# Side-chain chemistry at a minibinder interface with an FkbM domain protein

The target is a methyltransferase FkbM domain-containing protein from Haloferacaceae.

Target sequence: MVPWQTPSKKSAYEQALIRTIRREVKTGDSVTVVGGGNGISSVAAAKQAGPSGTVRVYEGSEERTEIIRNVFDINDVSNRCEISHGVVGPSISVEGNDDMAESIDPRSLAECDILELDCEGSEVTILKEMNIRPRIVIVETHAHFDAPAALVREILNERGYSVTHEAIDDPTRGIKILTAVRK

Starting binder sequence: QLSDEERRALRRKLKKLIREAAENEDVREEAIDELVELIKNSEDREFLYIIVFAAFHILSPKELREWFLRKLQ

Backbone model:
Amino acid sequence: MVPWQTPSKKSAYEQALIRTIRREVKTGDSVTVVGGGNGISSVAAAKQAGPSGTVRVYEGSEERTEIIRNVFDINDVSNRCEISHGVVGPSISVEGNDDMAESIDPRSLAECDILELDCEGSEVTILKEMNIRPRIVIVETHAHFDAPAALVREILNERGYSVTHEAIDDPTRGIKILTAVRK
Amino acid sequence: QLSDEERRALRRKLKKLIREAAENEDVREEAIDELVELIKNSEDREFLYIIVFAAFHILSPKELREWFLRKLQ
Repeated sequence: MVPWQTPSKKSAYEQALIRTIRREVKTGDSVTVVGGGNGISSVAAAKQAGPSGTVRVYEGSEERTEIIRNVFDINDVSNRCEISHGVVGPSISVEGNDDMAESIDPRSLAECDILELDCEGSEVTILKEMNIRPRIVIVETHAHFDAPAALVREILNERGYSVTHEAIDDPTRGIKILTAVRK
Repeated sequence: QLSDEERRALRRKLKKLIREAAENEDVREEAIDELVELIKNSEDREFLYIIVFAAFHILSPKELREWFLRKLQ
């Protein structure tokens, strides 16, 4: 018995996101991840980009940054991955604990080849306010937050991106992965 | 609660066992059994579970991940 709560179908966890990362990340890419999760997609990005690639993760939860750091170490990608304890865009008080997290203006994001967004509602604000134009934007959309797939798709089109792929990651929670390519 | 030194030692042990389980069929089952015991005996089970799960998710075939999950149950 697993002594803690985990998502159902644990072996299938984030499979659509991982497949998207493996399809879109090229050797040498710089990848920015907003919303670090458990670090799995970031490790996949680092491995796909190879030794000449880089990954930068923004994560608002101090506890999550410690988890991600350990996941990076165990997967031998720490030397090309960095973690910033910070919230990009407006803070979501999900944890009620932003005590040491910095608020990061989306306009200050550094340019990158791939931008991955999974930040539970800030995706729309980041997309509207960022000054960068990554080659690829990957967005995990959540039907029950203020970032439904239809709205995200419209904003990406307005910003000069073509949405080329949509995958269902978790149909029971309404989670989809959108892939957008710079026009 | 673990000291910083004890946490570093634990991470080195986890890394070694995960690599043995993923790469060496001769010691795989023993390595997985030890990983399971470490998780089950930890006061921070979710933390260790997530780290080990993430490593297997990336490094190993689906069947090894499923075997590990079954042993945790």

All structures and outcomes here come from calculation, with no affinity ever measured.

## Helix 3 and its neighbors

Round 1 mutates the binder from I to D at position 50 and from F to R at position 53, and computed binding goes up. On helix 3, D50 keeps the isoleucine's packing against target N38 and I67 and adds a salt bridge to target R64. R53 trades packing on target Y13 and I40 for a salt bridge to target E14, despite lying near the like charge of target K10. Charge pairing plausibly explains the gain, though neither mutation is tested alone. This design becomes the parent.

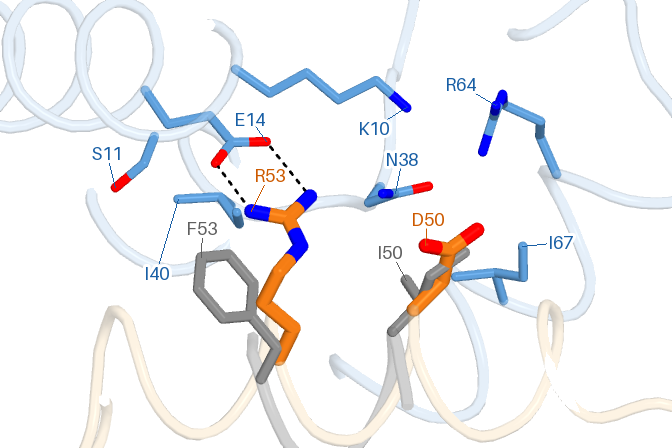
I to D at 50 and F to R at 53, with old side chains gray, new ones orange, and target residues including K10, E14 and R64 blue. Each close-up shows one of several predicted models, with close polar atoms joined by dashes; a bond that most other predictions lack is treated as absent in the text.

Round 2 combines I to A at position 18 with R to L at position 65, a pair strongly disfavored by the calculation. No reliable bound structure emerges. In the parent, binder I18 on helix 1 rests against target I74, while R65 on helix 4 only grazes target Q15. Lost hydrophobic bulk at 18 is the likelier cause, and the parent stands.

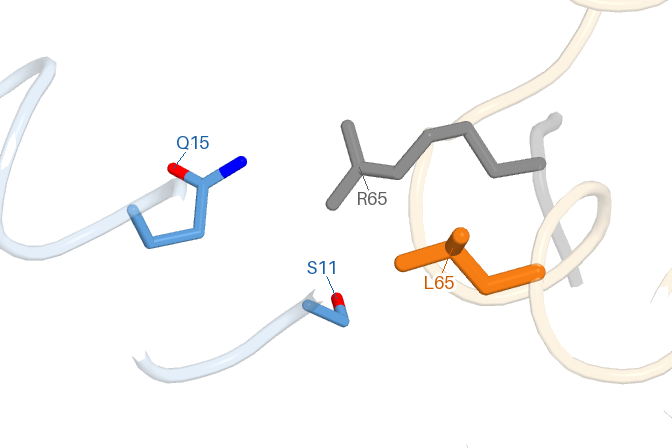
R to L at 65 near target S11 and Q15, with the variant superposed on the parent's pose.

In round 3, R to I at position 11 sends computed binding sharply down. This helix 1 arginine hydrogen-bonds to target N70 and packs against both it and target D73. Isoleucine retains only the N70 packing, suggesting that the site needs a long side chain with a polar tip. The mutation is dropped.

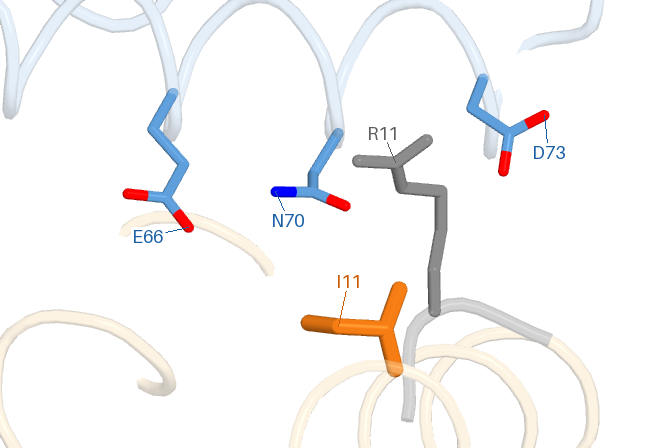
R to I at 11 beside target E66, N70 and D73.

Round 4 introduces Y to M at position 49 and Q to H at position 73, together predicted to be deleterious. Binder Y49 on helix 3 lies against target P3 and W4, rings that suit an aromatic partner, whereas methionine makes no lasting contact. The terminal Q73 only brushed target W4, so the lost tyrosine probably matters more. Neither change is kept.

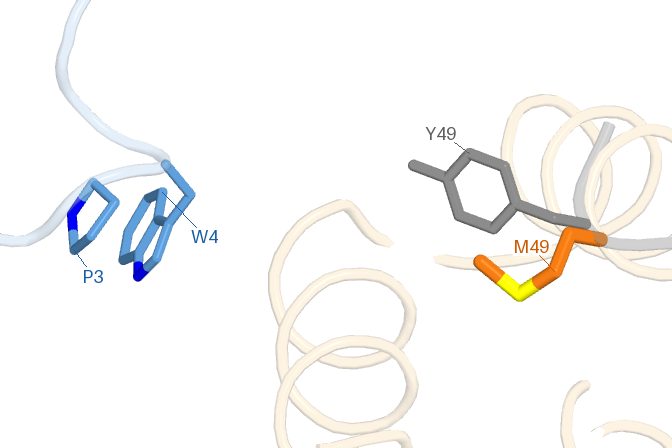
Y to M at 49 beside target P3 and W4.

With R to L at position 11 and F to V at position 47, round 5 is heavily disfavored by the calculation and is set aside. Leucine, like isoleucine, loses the hydrogen bond to target N70. On helix 3, valine scarcely reaches the target, where F47 packed on its E66 and I67. Either loss could account for the decline.

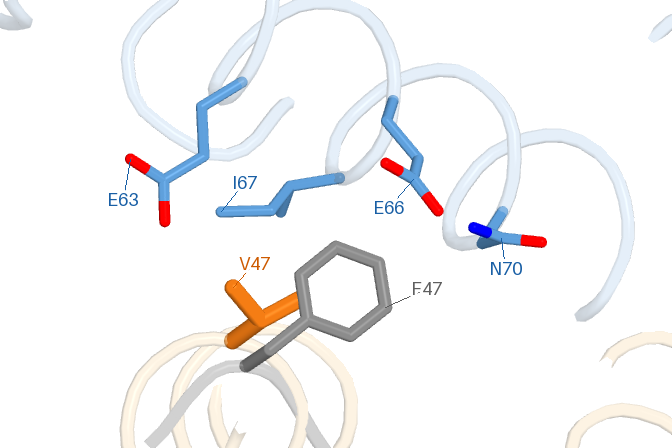
F to V at 47 near target E63, E66, I67 and N70.

Round 6 brings E to P at position 25 and A to S at position 55, and the pair is predicted to be beneficial. Binder position 25 lies in a loop with no stable target contact before or after. S55 on helix 3 skims target I74 and N75 as alanine did, and now V71 too. These contacts do not explain the gain, although proline may stiffen the loop. Both mutations pass into the new parent.

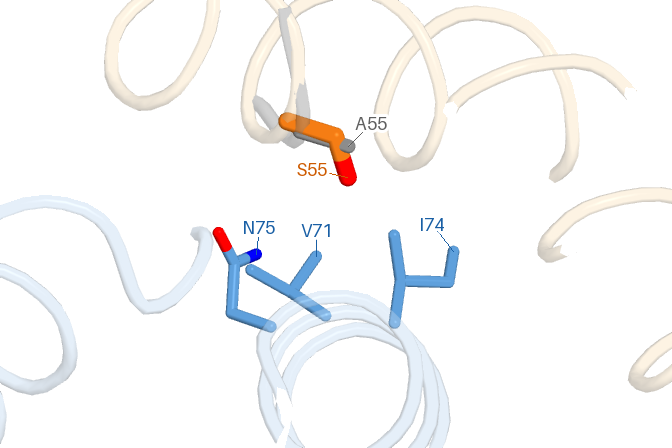
A to S at 55 near target V71, I74 and N75.

## Helix 3 against the target's helices

Round 7 changes A to L at position 54, and computed binding goes down steeply. Leucine adds target N38 to the alanine's partners, I40 and V71, but binder D50 and I51 lose packing and binder R11 loses its hydrogen bond to target N70. The larger side chain seems to crowd a close fit, and alanine stays.

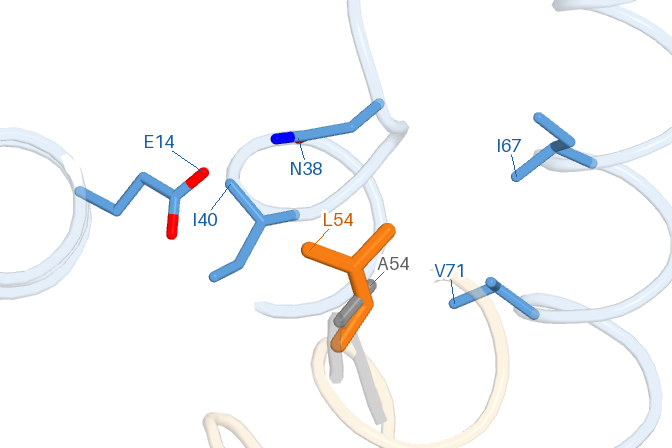
A to L at 54 among target N38, I40 and V71.

L to F at position 59, in round 8, is predicted to be highly deleterious. The ring packs on target K47 and N75, which leucine hardly touched. Meanwhile, binder K15 loses its bonds to target D73, and binder R19 its hydrogen bond to the backbone of target I74. Added bulk may displace helix 1, so the parent is retained.

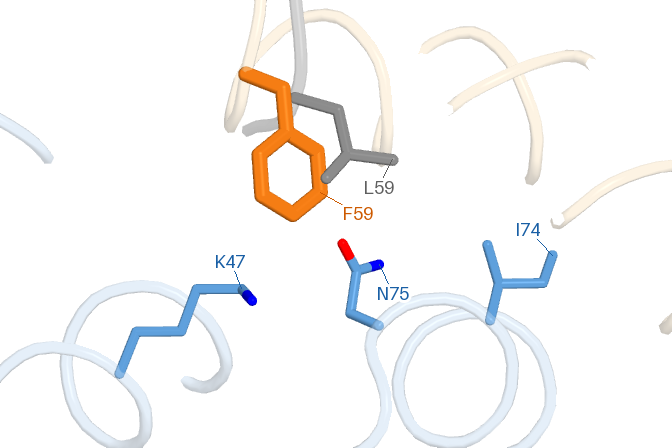
L to F at 59 beside target K47, I74 and N75.

Round 9 pairs F to Y at position 47 with S to K at position 55. The calculation strongly disfavors the variant, giving it no dependable pose, and it is discarded. Tyrosine adds a hydroxyl to the ring that lay on target E66 and I67, while lysine puts a long, charged chain near target V71 and I74. Either might fit poorly.

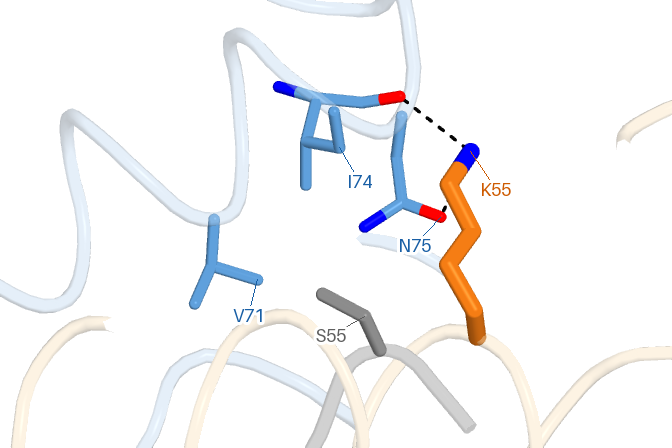
S to K at 55 near target V71, I74 and N75.

## The rim of the interface

In round 10, L to V at position 72 is predicted to be deleterious. Binder L72 on helix 4 packs on target W4 and hydrogen-bonds to it through its own backbone. Valine does neither, and binder I39 and K40 also lose the tryptophan. The shorter side chain apparently cannot help hold this ring, and leucine remains.

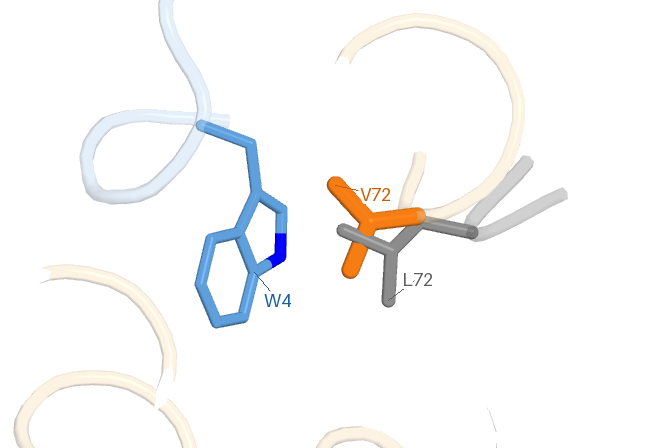
L to V at 72 beside target W4.

Round 11 makes R to V at position 19 and I to T at position 51, and computed binding goes far down. Valine cannot reproduce the helix 1 arginine's salt bridge to target D76 or its hydrogen bond to the target I74 backbone. Threonine merely brushes target I67 and N70, on which I51 packed. Both losses may contribute, and the parent is unchanged.

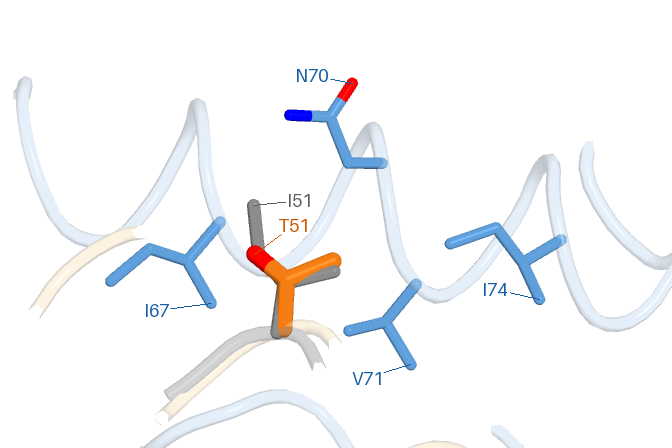
I to T at 51 near target I67, N70, V71 and I74.

## The end of helix 3

Round 12, H to M at position 57, is favored by the calculation. Histidine packed on target S11, E14, Q15 and I40 and hydrogen-bonded to E14 and Q15. Methionine gives up those bonds but keeps the packing and extends it to target I18. A flexible, nonpolar chain seems to fill this site better, and the variant becomes the parent.

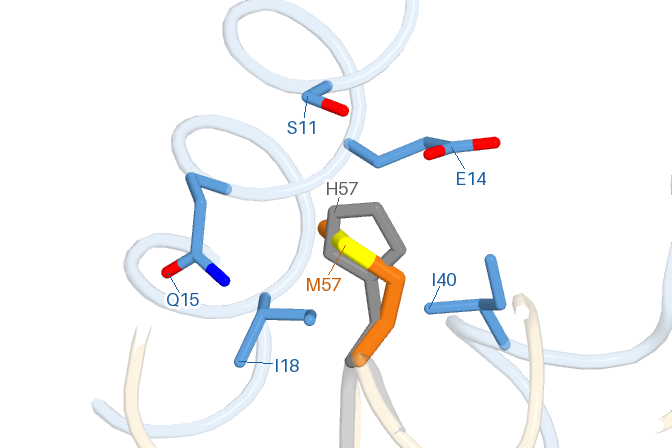
H to M at 57 among target S11, E14, Q15, I18 and I40.

Round 13 combines R to L at position 19 with I to G at position 58. Computed binding goes down markedly, with no credible complex, and neither mutation is adopted. Leucine cannot form the arginine's polar bonds. Glycine removes a side chain nestled among target I18, I40, V43, A44 and K47, and may also loosen helix 3.

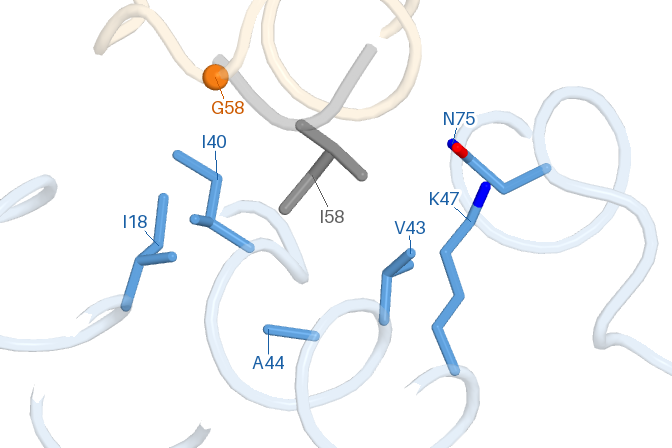
I to G at 58 near target I18, I40, V43, A44 and K47, with the variant superposed on the parent's pose.

In round 14, R to A at position 45 accompanies I to G at position 58, and the result is predicted to be severely deleterious. Again the pose is uncertain, and the parent stands. Binder R45 on helix 3 only skims target V2 and W4, so suspicion falls mainly on the emptied pocket at 58.

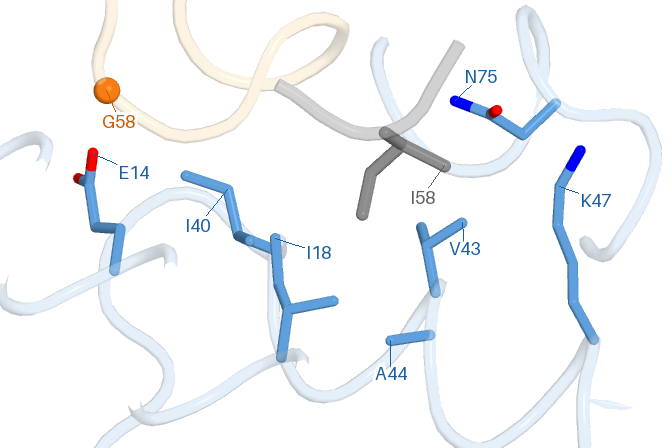
I to G at 58 near target I40, V43 and A44, with this variant overlaid on the parent's pose.

## The tryptophan site and the hydrophobic pocket

Round 15 joins I to T at position 39 with R to A at position 45, a combination the calculation strongly disfavors. It yields no trustworthy pose and is dropped. Binder I39 on helix 2 packs on target W4, which a smaller, polar threonine may cover poorly. Since R to A at 45 is never tested alone, it may share the blame.

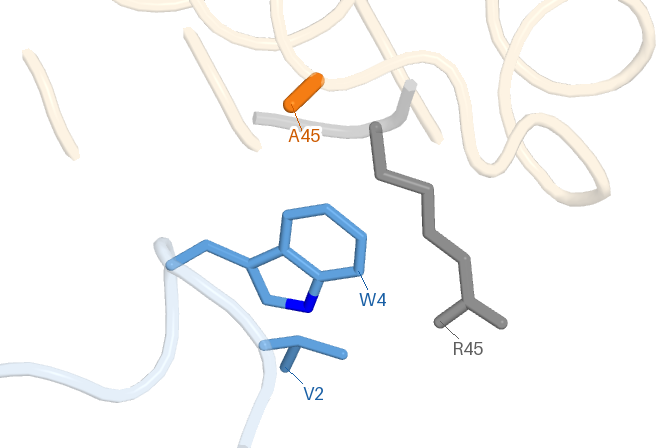
R to A at 45 near target V2 and W4, with the variant superposed on the parent's pose.

For round 16, I to Q at position 58 and Q to L at position 73, computed binding goes down substantially. Q58 still packs on target V43 and A44 but loses target I18, I40 and K47, while L73 gives up faint contacts with target W4 and Q5. As with glycine, the pocket probably lacks the hydrophobic filling it needs. Neither mutation is carried forward.

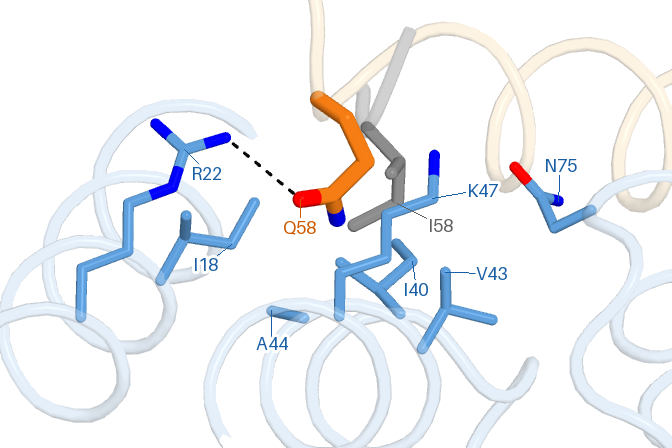
I to Q at 58 near target I18, I40, V43, A44 and K47.

Round 17 changes I to L at position 39 and is predicted to be neutral. Leucine packs on target W4 as isoleucine does, suggesting that either hydrophobic shape serves. The parent keeps isoleucine.

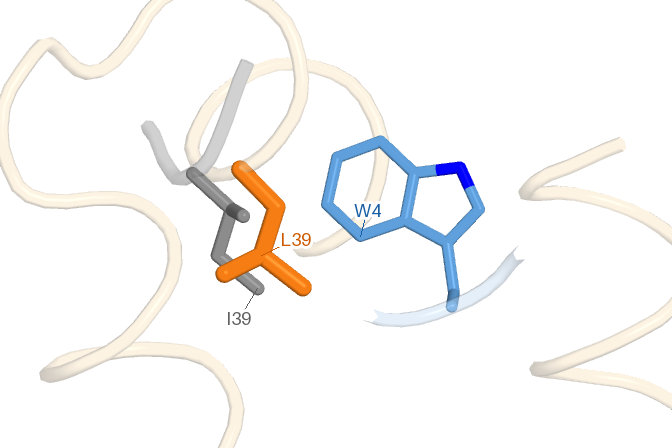
I to L at 39 beside target W4.

## What the target asks of a binder

The best design is that of round 12, carrying P25, D50, R53, S55 and M57. Its modelled interface is confident, and its computed binding is far above that of the starting design.

Final binder sequence: QLSDEERRALRRKLKKLIREAAENPDVREEAIDELVELIKNSEDREFLYDIVRASFMILSPKELREWFLRKLQ

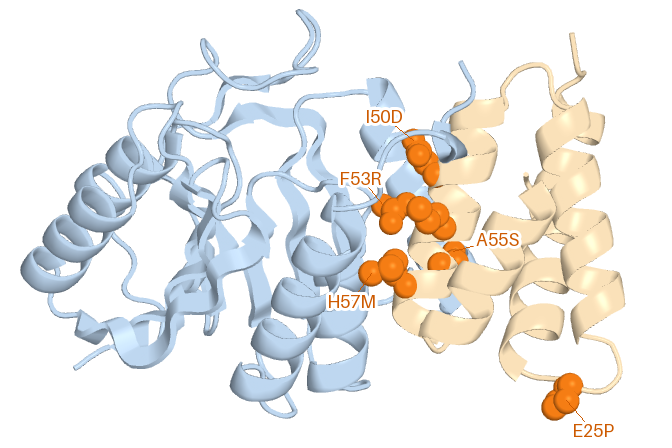
The final complex, with the target pale blue, the binder pale orange and side chains that differ from the start as orange spheres.

The predictions favor a largely nonpolar helix 3: isoleucine at 58 for the pocket around target I40, V43 and A44, methionine at 57, a small residue at 54, and F47 and I51 against target I67. Target W4 appears to want aromatic or sizable aliphatic partners, supplied by binder Y49, L72 and either isoleucine or leucine at 39.

Around this core, the predictions favor complementary polar groups. Binder D50 and R53, favored as a pair, meet target R64 and E14. On helix 1, R11, K15 and R19 address the target stretch from N70 to D76, while binder I18 covers target I74.

The changes to avoid are nonpolar replacements for the arginines at 11 and 19, added bulk at 54 or 59, a shorter side chain at 72, and glycine or a polar residue at 58. The evidence for 19 and 58, as for 18, 47, 49 and 51, comes only from paired mutations and is correspondingly less certain.